Q: The target is biogenesis of lysosome-related organelles complex 1 subunit 5, from Botrytis.

Target sequence: MSPNPLSKHKSKRESSDDKKSSSGSEAGSVKLLTKHPDFDQLANDLKRFNLSLNLEYHHVNTGLKAHEIYFQDAMKNLLKASKALADKFEEISKLTARKKRRMDKLDLLKNACGGSKDEAEVVWKKWVEKEIEEEKKKKERERQAEEFKRGACIRSKPQGKP

Starting minibinder: MSKTIEVSLDDVTVRLEFSKDRELGDTVIIEVIRRKGDRTIIYRRELINPPNPPREIRRALIELIAEALGGPNAEEFKKLALQ

Predicted starting complex, target first:
């Protein structure tokens, strides 16, 4: 019994149909992010912020401190949720770019092998193994760079005033 | 007459300044300030008599946050946060 993983990535995709496509991965990233729980949190914090902003704007000339404190808390929660989502964007963007490079490589191997399934599968497996090995080397270089940085003394500096 | 509301989280500060100007009318200055080490970067938008102030302030603030925090993903961040 032999599972055949190659048959799964031979699905009817449209990405190879578009020559010189330069922004095809953007739609995929947006779709993934709208399913993420952090997006639901941002959407809820935006609703609360919008409500508190309407109240604060209406009362800005009355000087009610309770509304100001409530608005400040809503703003801080919005900022916290935004920062969390921005970090998730960066993580997903890195994964999407890695996936796209793998798909582009598969197309190149398929063309180079003249469409032979068996030859394409062998070359694909070797390419995946090489990519994993290079990712391990990259992580090791980053770990060594962090160890060197921890040994170096980094001074804090005063910033320019705006 | 003006009023400033400011919050901070880590290295990021959000400031809103509401004011009345005899010539310009109601104005709102929106700033997102990011401090990285010894550098300070200010992302700023000024709204002059906006037709729907809460809506326009929300939009401007989200766009500035996306520019300050989103890096290469700023445009996708804006799309999701405004929709």

All structures and outcomes here are computed, and none has been checked by experiment.

What happens with V7I/N73D? Binder Val7 rests against the target's Gln72 and Met75, and binder Asn73 against its Phe89.

A: The modelled interface deteriorates. The mutant cannot be placed reliably, so its contacts are unknown. Isoleucine may crowd its site, or aspartate's charge may suit the aromatic ring poorly. The starting design remains the running best.

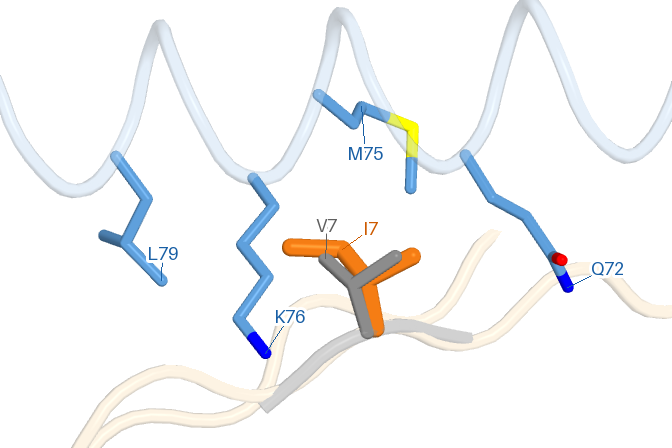
V7I laid onto the earlier pose near target Gln72 and Met75, with the old side chain gray, the new one orange and target residues blue. Only one of the repeated predictions is pictured each time, with dashes for its possible hydrogen bonds; some don't hold up in repeat predictions, and the text doesn't count them.

Q: And S8N/D38E? Binder Ser8 grazes target Lys76, while binder Asp38, in a loop, has no regular partner.

A: The predicted effect is neutral. Both replacements stay peripheral, which probably explains the tolerance, though binder Ile5 adds a contact with target Met75. Neither mutation is kept.

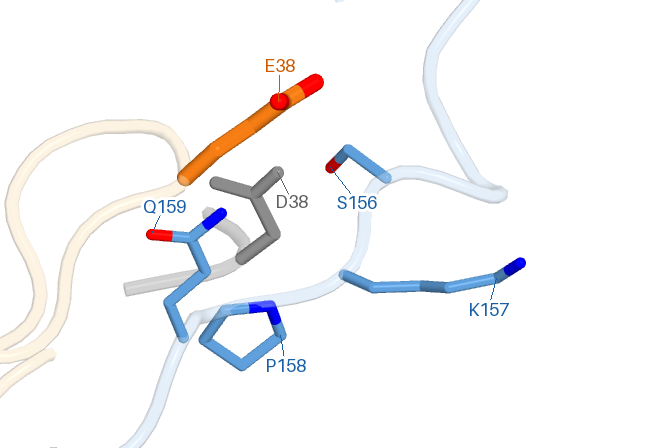
D38E with target Ser156, Lys157, Pro158 and Gln159.

Q: R58K/F77N changes both binder helices. Arg58 touches target Asn50, and Phe77 sits against target Leu42, Ser82, Leu85 and Phe89.

A: The predicted effect is negative, and no dependable pose emerges. Putting a small polar amide against a largely hydrophobic patch is the likelier cause, although the lysine could contribute. The mutant is dropped.

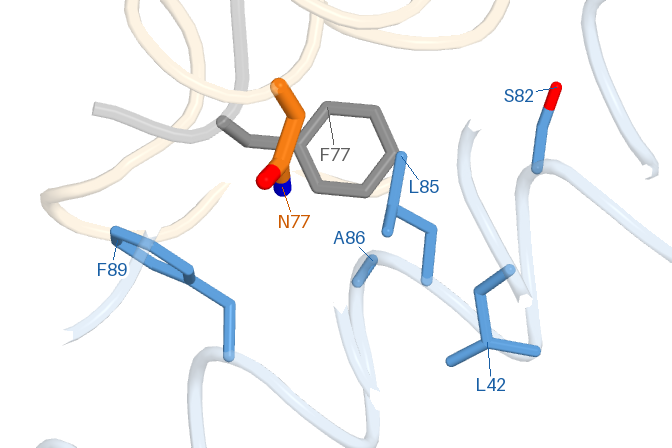
F77N with target Leu42, Ser82, Leu85 and Phe89.

Q: What about E6I/I42L, on the binder's strands? Glu6 only brushes target Gln72, and Ile42 has no consistent target contact.

A: The modelled interface holds level. Neither new side chain engages further, so the extra hydrophobicity at position 6 apparently finds little to cover. Binder Asp10 picks up target Lys83, but the running best stays.

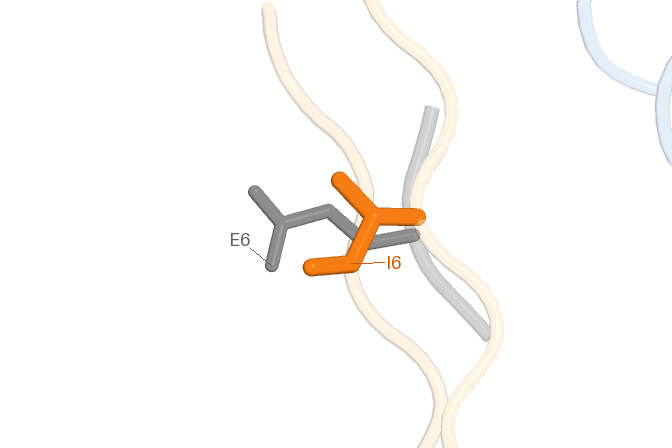
E6I, with no target residue close enough to draw.

Q: In I5A/K79N, binder Ile5 starts among target Glu56, Glu68, Phe71 and Gln72, while binder Lys79 has no steady partner.

A: The modelled interface deteriorates, leaving the binder's placement uncertain. Alanine probably fills too little of the space isoleucine occupies, though asparagine might also weaken the binder's second helix. Both are discarded.

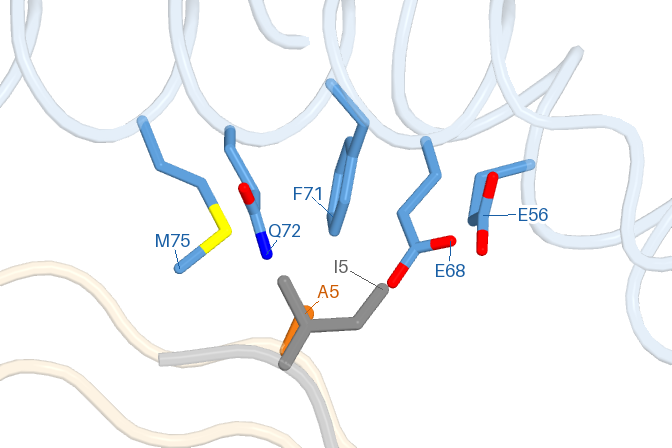
I5A with target Glu56, Glu68, Phe71, Gln72 and Met75.

Q: How does E76L/F77Y fare? Binder Glu76 touches target Val30, Phe89 and the like-charged Glu26, and binder Phe77 covers the patch around target Leu42 and Leu85.

A: The predicted effect is neutral, so neither is adopted. Leu76 removes the charge repulsion and reaches target Leu33. Tyr77 hydrogen-bonds to target Ser82 and keeps Phe89, but loses both leucines. The gains and losses may cancel.

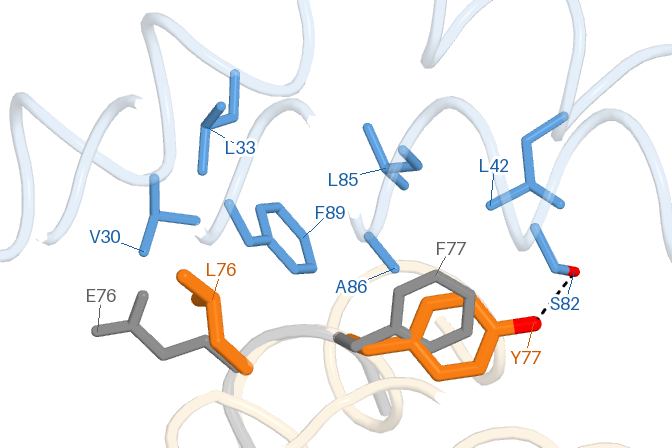
F77Y and E76L with target Val30, Leu33, Leu42, Ser82, Leu85 and Phe89.

Q: K20R/G70F alters binder Lys20, on the second strand, and Gly70, on the first helix. Neither has a lasting target contact.

A: The modelled interface improves, making this the running best. Phe70 lies against target Ser82, Leu85, Ala86 and Phe89, while Arg20 merely skims target Asn61. Binder Phe77 gives up target Phe89, and binder Ile5 loses target Glu68. The ring plausibly covers hydrophobic surface that glycine cannot, though the two mutations are not separated here.

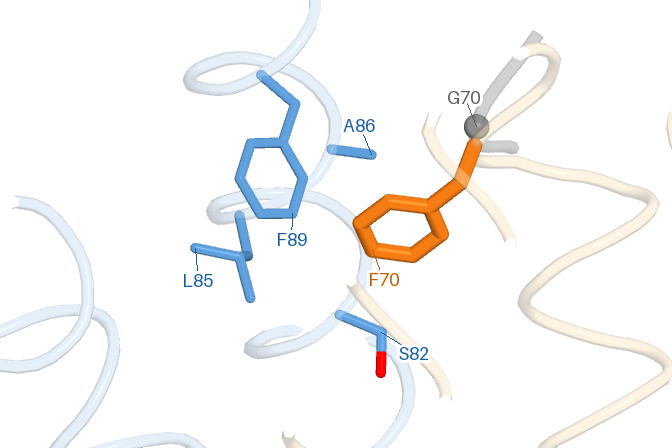
G70F with target Ser82, Leu85, Ala86 and Phe89.

Q: What does L16I/R20K do? Binder Leu16 contacts target Phe71 and Met75, and position 20 gives up its arginine, which skims target Asn61.

A: The predicted effect is positive, and both mutations enter the running best. Ile16 keeps the same partners, Lys20 meets target Val60, and binder Ile5 regains target Glu68. Isoleucine's branched side chain favors strands and may steady the sheet, but its share of the gain is uncertain.

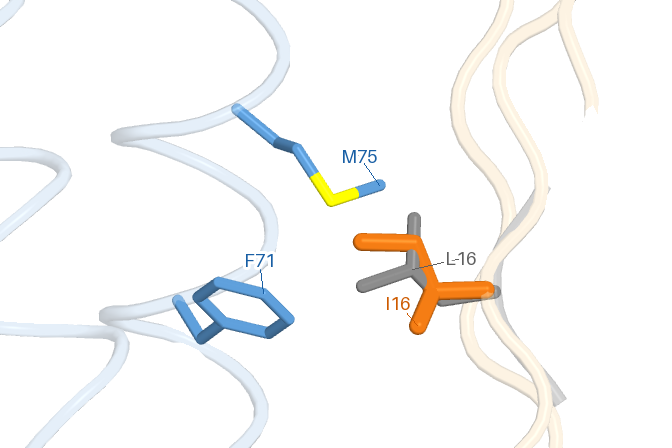
L16I with target Phe71 and Met75.

Q: Consider K20R/P54A. Binder Lys20 touches target Val60, and binder Pro54, early in the first helix, meets target Leu53, Asn54 and Tyr57.

A: Here the modelled interface deteriorates, and the running best stands. Ala54 loses target Tyr57, Arg20 shifts to target Asn61, and binder Asn73 loses a hydrogen bond to target Ser93. Proline's ring may be valuable both for stacking against tyrosine and for stiffening the helix start.

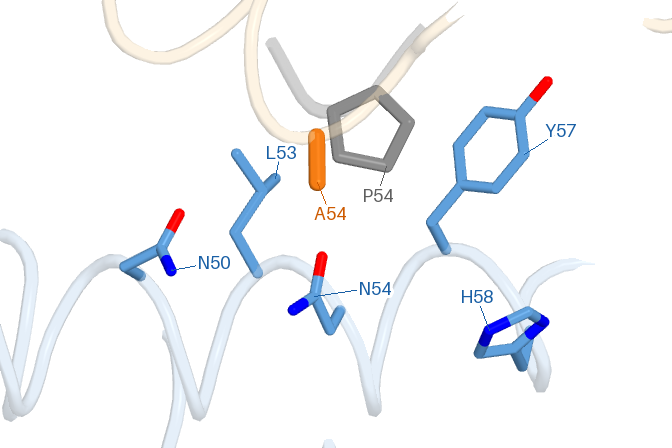
P54A with target Leu53, Asn54 and Tyr57.

Q: And L80P/Q83N? Binder Leu80, in the second helix, touches target Phe39 and Phe89. The binder's terminal Gln83 has no stable contact.

A: The predicted effect is strongly negative, with no trustworthy pose, and the mutant is rejected. Proline lacks the backbone hydrogen that a helix needs here, so it probably distorts this contact-bearing segment.

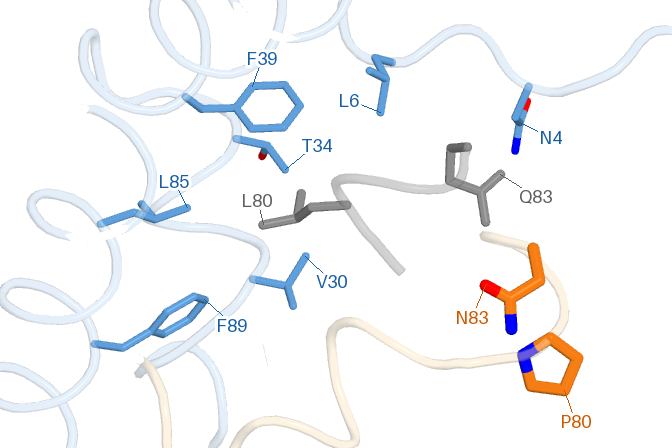
L80P and Q83N laid onto the earlier pose, with target Phe39, Leu85 and Phe89.

Q: F70L/Q83E replaces that same free glutamine and binder Phe70, which spans target Ser82, Leu85, Ala86 and Phe89.

A: The modelled interface deteriorates sharply, so neither is kept. Leu70 holds only target Ala86 and Phe89, and Glu83 finds no partner. The binder also loses contacts with target Val60, Lys76 and Ser93. Leucine may be too small to replace the flat ring, although the added charge could matter too.

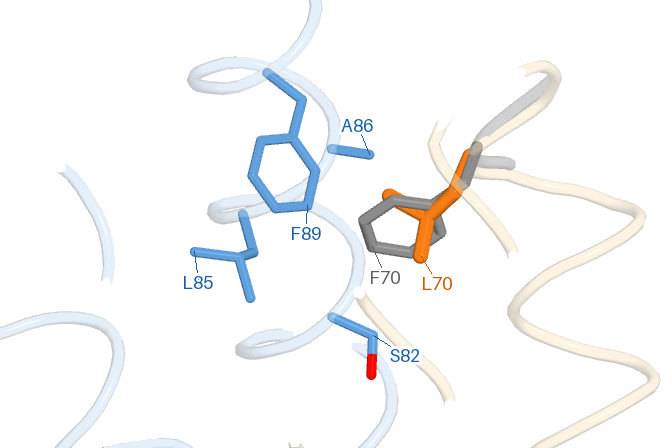
F70L with target Ser82, Leu85, Ala86 and Phe89.

Q: What about K3M/F70M? Besides the Phe70 ring, it replaces binder Lys3, which forms salt bridges with target Glu56 and Glu68 and touches Val60.

A: The predicted effect is negative, leaving the running best in place. Met3 keeps its neighbors but cannot form salt bridges. Met70, like leucine, misses target Leu85. Binder Lys20 gains a hydrogen bond to target Asn61, while contacts with target Lys83 and Ser93 disappear. Losing either the charge or the ring could be responsible.

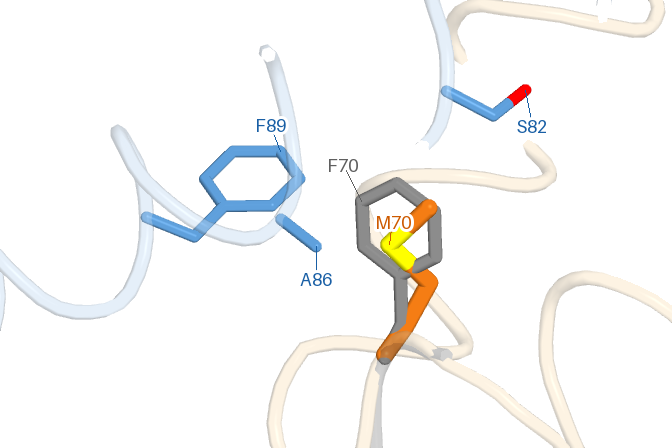
F70M with target Ser82, Ala86 and Phe89, the old binder laid onto the new pose.

Q: In R58S/L80A, binder Arg58 starts against target Phe49 and Asn50, and binder Leu80 against target Phe39 and Phe89.

A: The modelled interface improves, and this becomes the running best. Ser58 hydrogen-bonds to target Asn50, while Ala80 retains only target Phe39. Binder Phe18 gains target Leu53, though binder Phe70 loses target Ser82 and Phe89. Smaller side chains may let the helices settle differently, and alanine, unlike proline, suits a helix. Neither mutation can be credited alone.

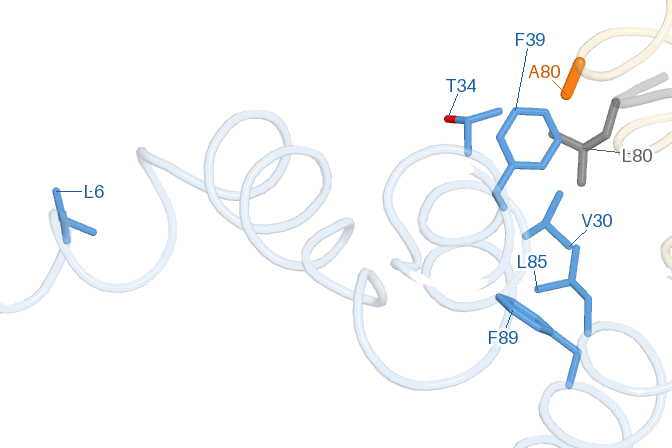
L80A with target Phe39, Leu85 and Phe89.

Q: How about K20R/T27K? Binder Lys20 now only grazes target Val60 and Asn61, and binder Thr27, on the third strand, has no regular partner.

A: The predicted effect is neutral, and neither is carried forward. Arg20 brushes target Asn61, Lys27 stays unengaged, and binder Phe18 loses target Leu53. The choice of lysine or arginine at position 20 seems minor, which hints that its partner mutations drive the earlier outcomes.

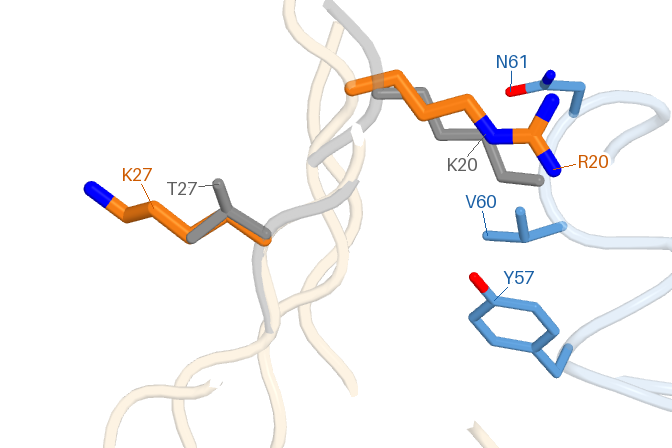
K20R and T27K with target Tyr57, Val60 and Asn61.

Q: F18I/I65L changes binder Phe18, which contacts target Leu53, Tyr57 and Phe71, and binder Ile65, which just reaches target Ser82.

A: The modelled interface is essentially unchanged, as is the running best. Ile18 keeps only target Tyr57, and Leu65 lightly touches target Leu79 and Ser82. The contacts do not explain why losing the ring costs so little.

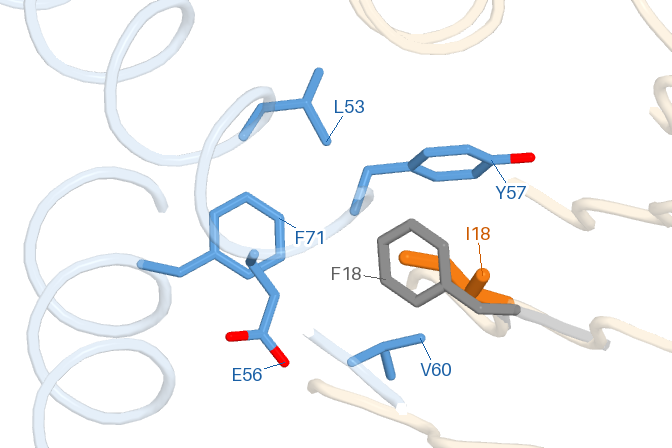
F18I with target Leu53, Tyr57 and Phe71.

Q: What happens with K3R/A80H? Binder Lys3 bridges target Glu56 and Glu68, and binder Ala80 touches target Phe39.

A: The predicted effect is negative, so both are left out. Arg3 pairs only with target Glu56, losing Glu68 and Val60. His80 still meets target Phe39, and binder Phe70 and Glu76 reach target Phe89, while binder Leu69 loses target Ser82. Arginine may fit poorly between the two acids, or histidine may be too bulky and polar.

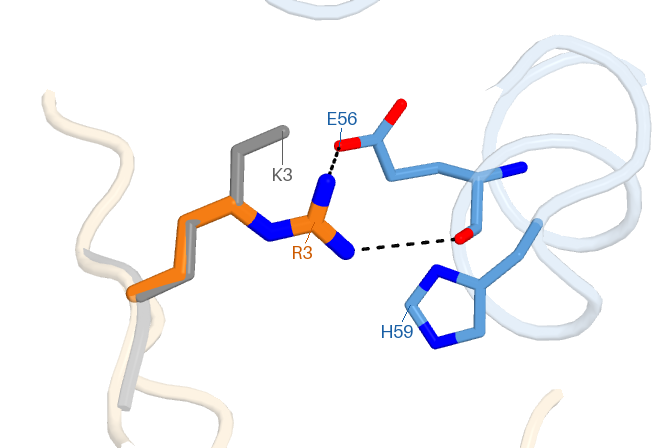
K3R with target Glu56 and His59, the old binder laid onto the new pose.

Q: And I5W/D38W? Binder Ile5 touches target Glu56, Phe71, Gln72 and Met75, while binder Asp38 grazes target Lys149.

A: The modelled interface neither improves nor deteriorates, and the running best stays. Trp5 keeps those partners, adds target Val60 and hydrogen-bonds to target Glu56. Trp38 has no steady contact. Binder Lys3 and Phe18 lose some packing, so the large ring may gain only at its neighbors' expense.

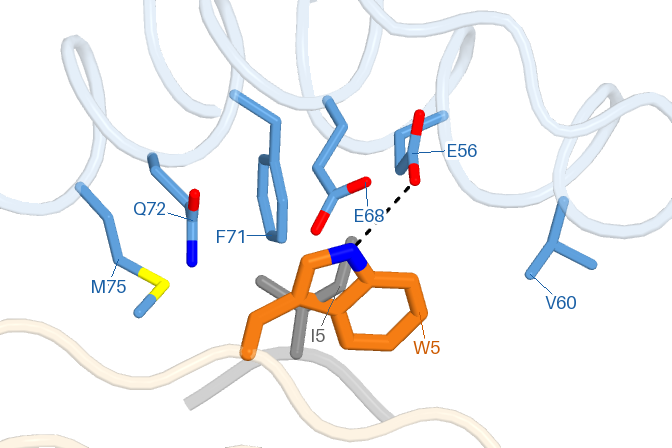
I5W with target Glu56, Val60, Phe71, Gln72 and Met75.

Q: In E6Q/L61V, binder Glu6 brushes target Gln72 and Met75, and binder Leu61 rests on target Phe49.

A: The predicted effect is neutral, and neither is kept. Gln6 stays marginal, and Val61 still reaches target Phe49, so a shorter hydrophobic side chain apparently suffices. Elsewhere, contacts gained with target Leu33 and Leu78 accompany losses at Leu53, Asn61 and Lys83.

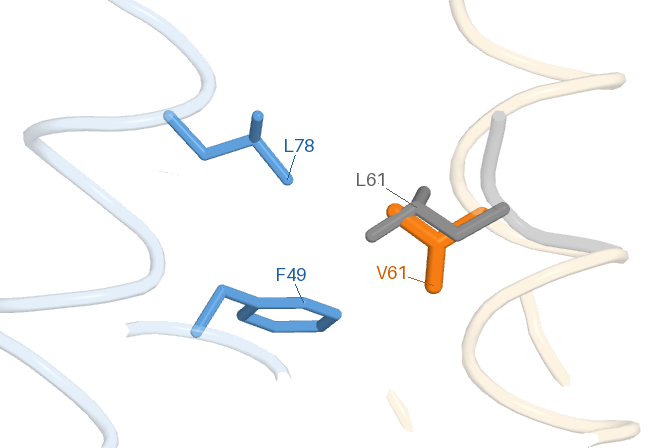
L61V with target Phe49 and Leu78.

Q: Which design is best overall?

A: The one carrying L16I/R58S/G70F/L80A, with position 20 back at lysine. Its modelled interface is greatly improved over the start and is predicted with confidence.

Final sequence: MSKTIEVSLDDVTVRIEFSKDRELGDTVIIEVIRRKGDRTIIYRRELINPPNPPREISRALIELIAEALFGPNAEEFKKAALQ

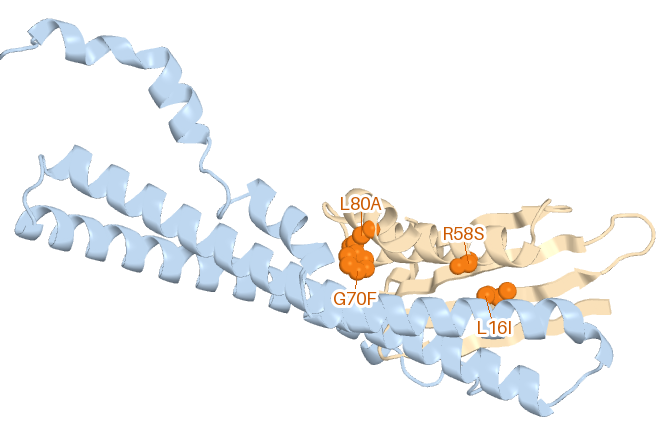
The final complex, with the target pale blue, the binder pale orange and side chains differing from the start as orange spheres.

Q: What does this target want from a binder?

A: The predictions favor broad hydrophobic coverage of its helices, though paired mutations make individual preferences tentative. On the binder's strands, Ile5, Val7, Leu9, Val12, Val14 and Ile16 cover the stretch from target Phe71 through Met75 to Leu79. Binder Lys3 supplies a positive charge between target Glu56 and Glu68.

On the binder's first helix, Pro53, Pro54 and Ile57 meet target Tyr57, a small polar Ser58 hydrogen-bonds to target Asn50, and hydrophobic Leu61 and Ile62 cover target Phe49 and Leu46. The predictions favor aromatic rings at binder positions 70 and 77, around target Leu85, and a small, helix-friendly residue at 80, against target Phe39.

They argue against proline in the binder's second helix, alanine at 5 or 54, asparagine at 77, leucine or methionine at 70, and replacing Lys3. Changes at peripheral binder positions such as 6, 8, 27, 38 and 42 bring no predicted gain.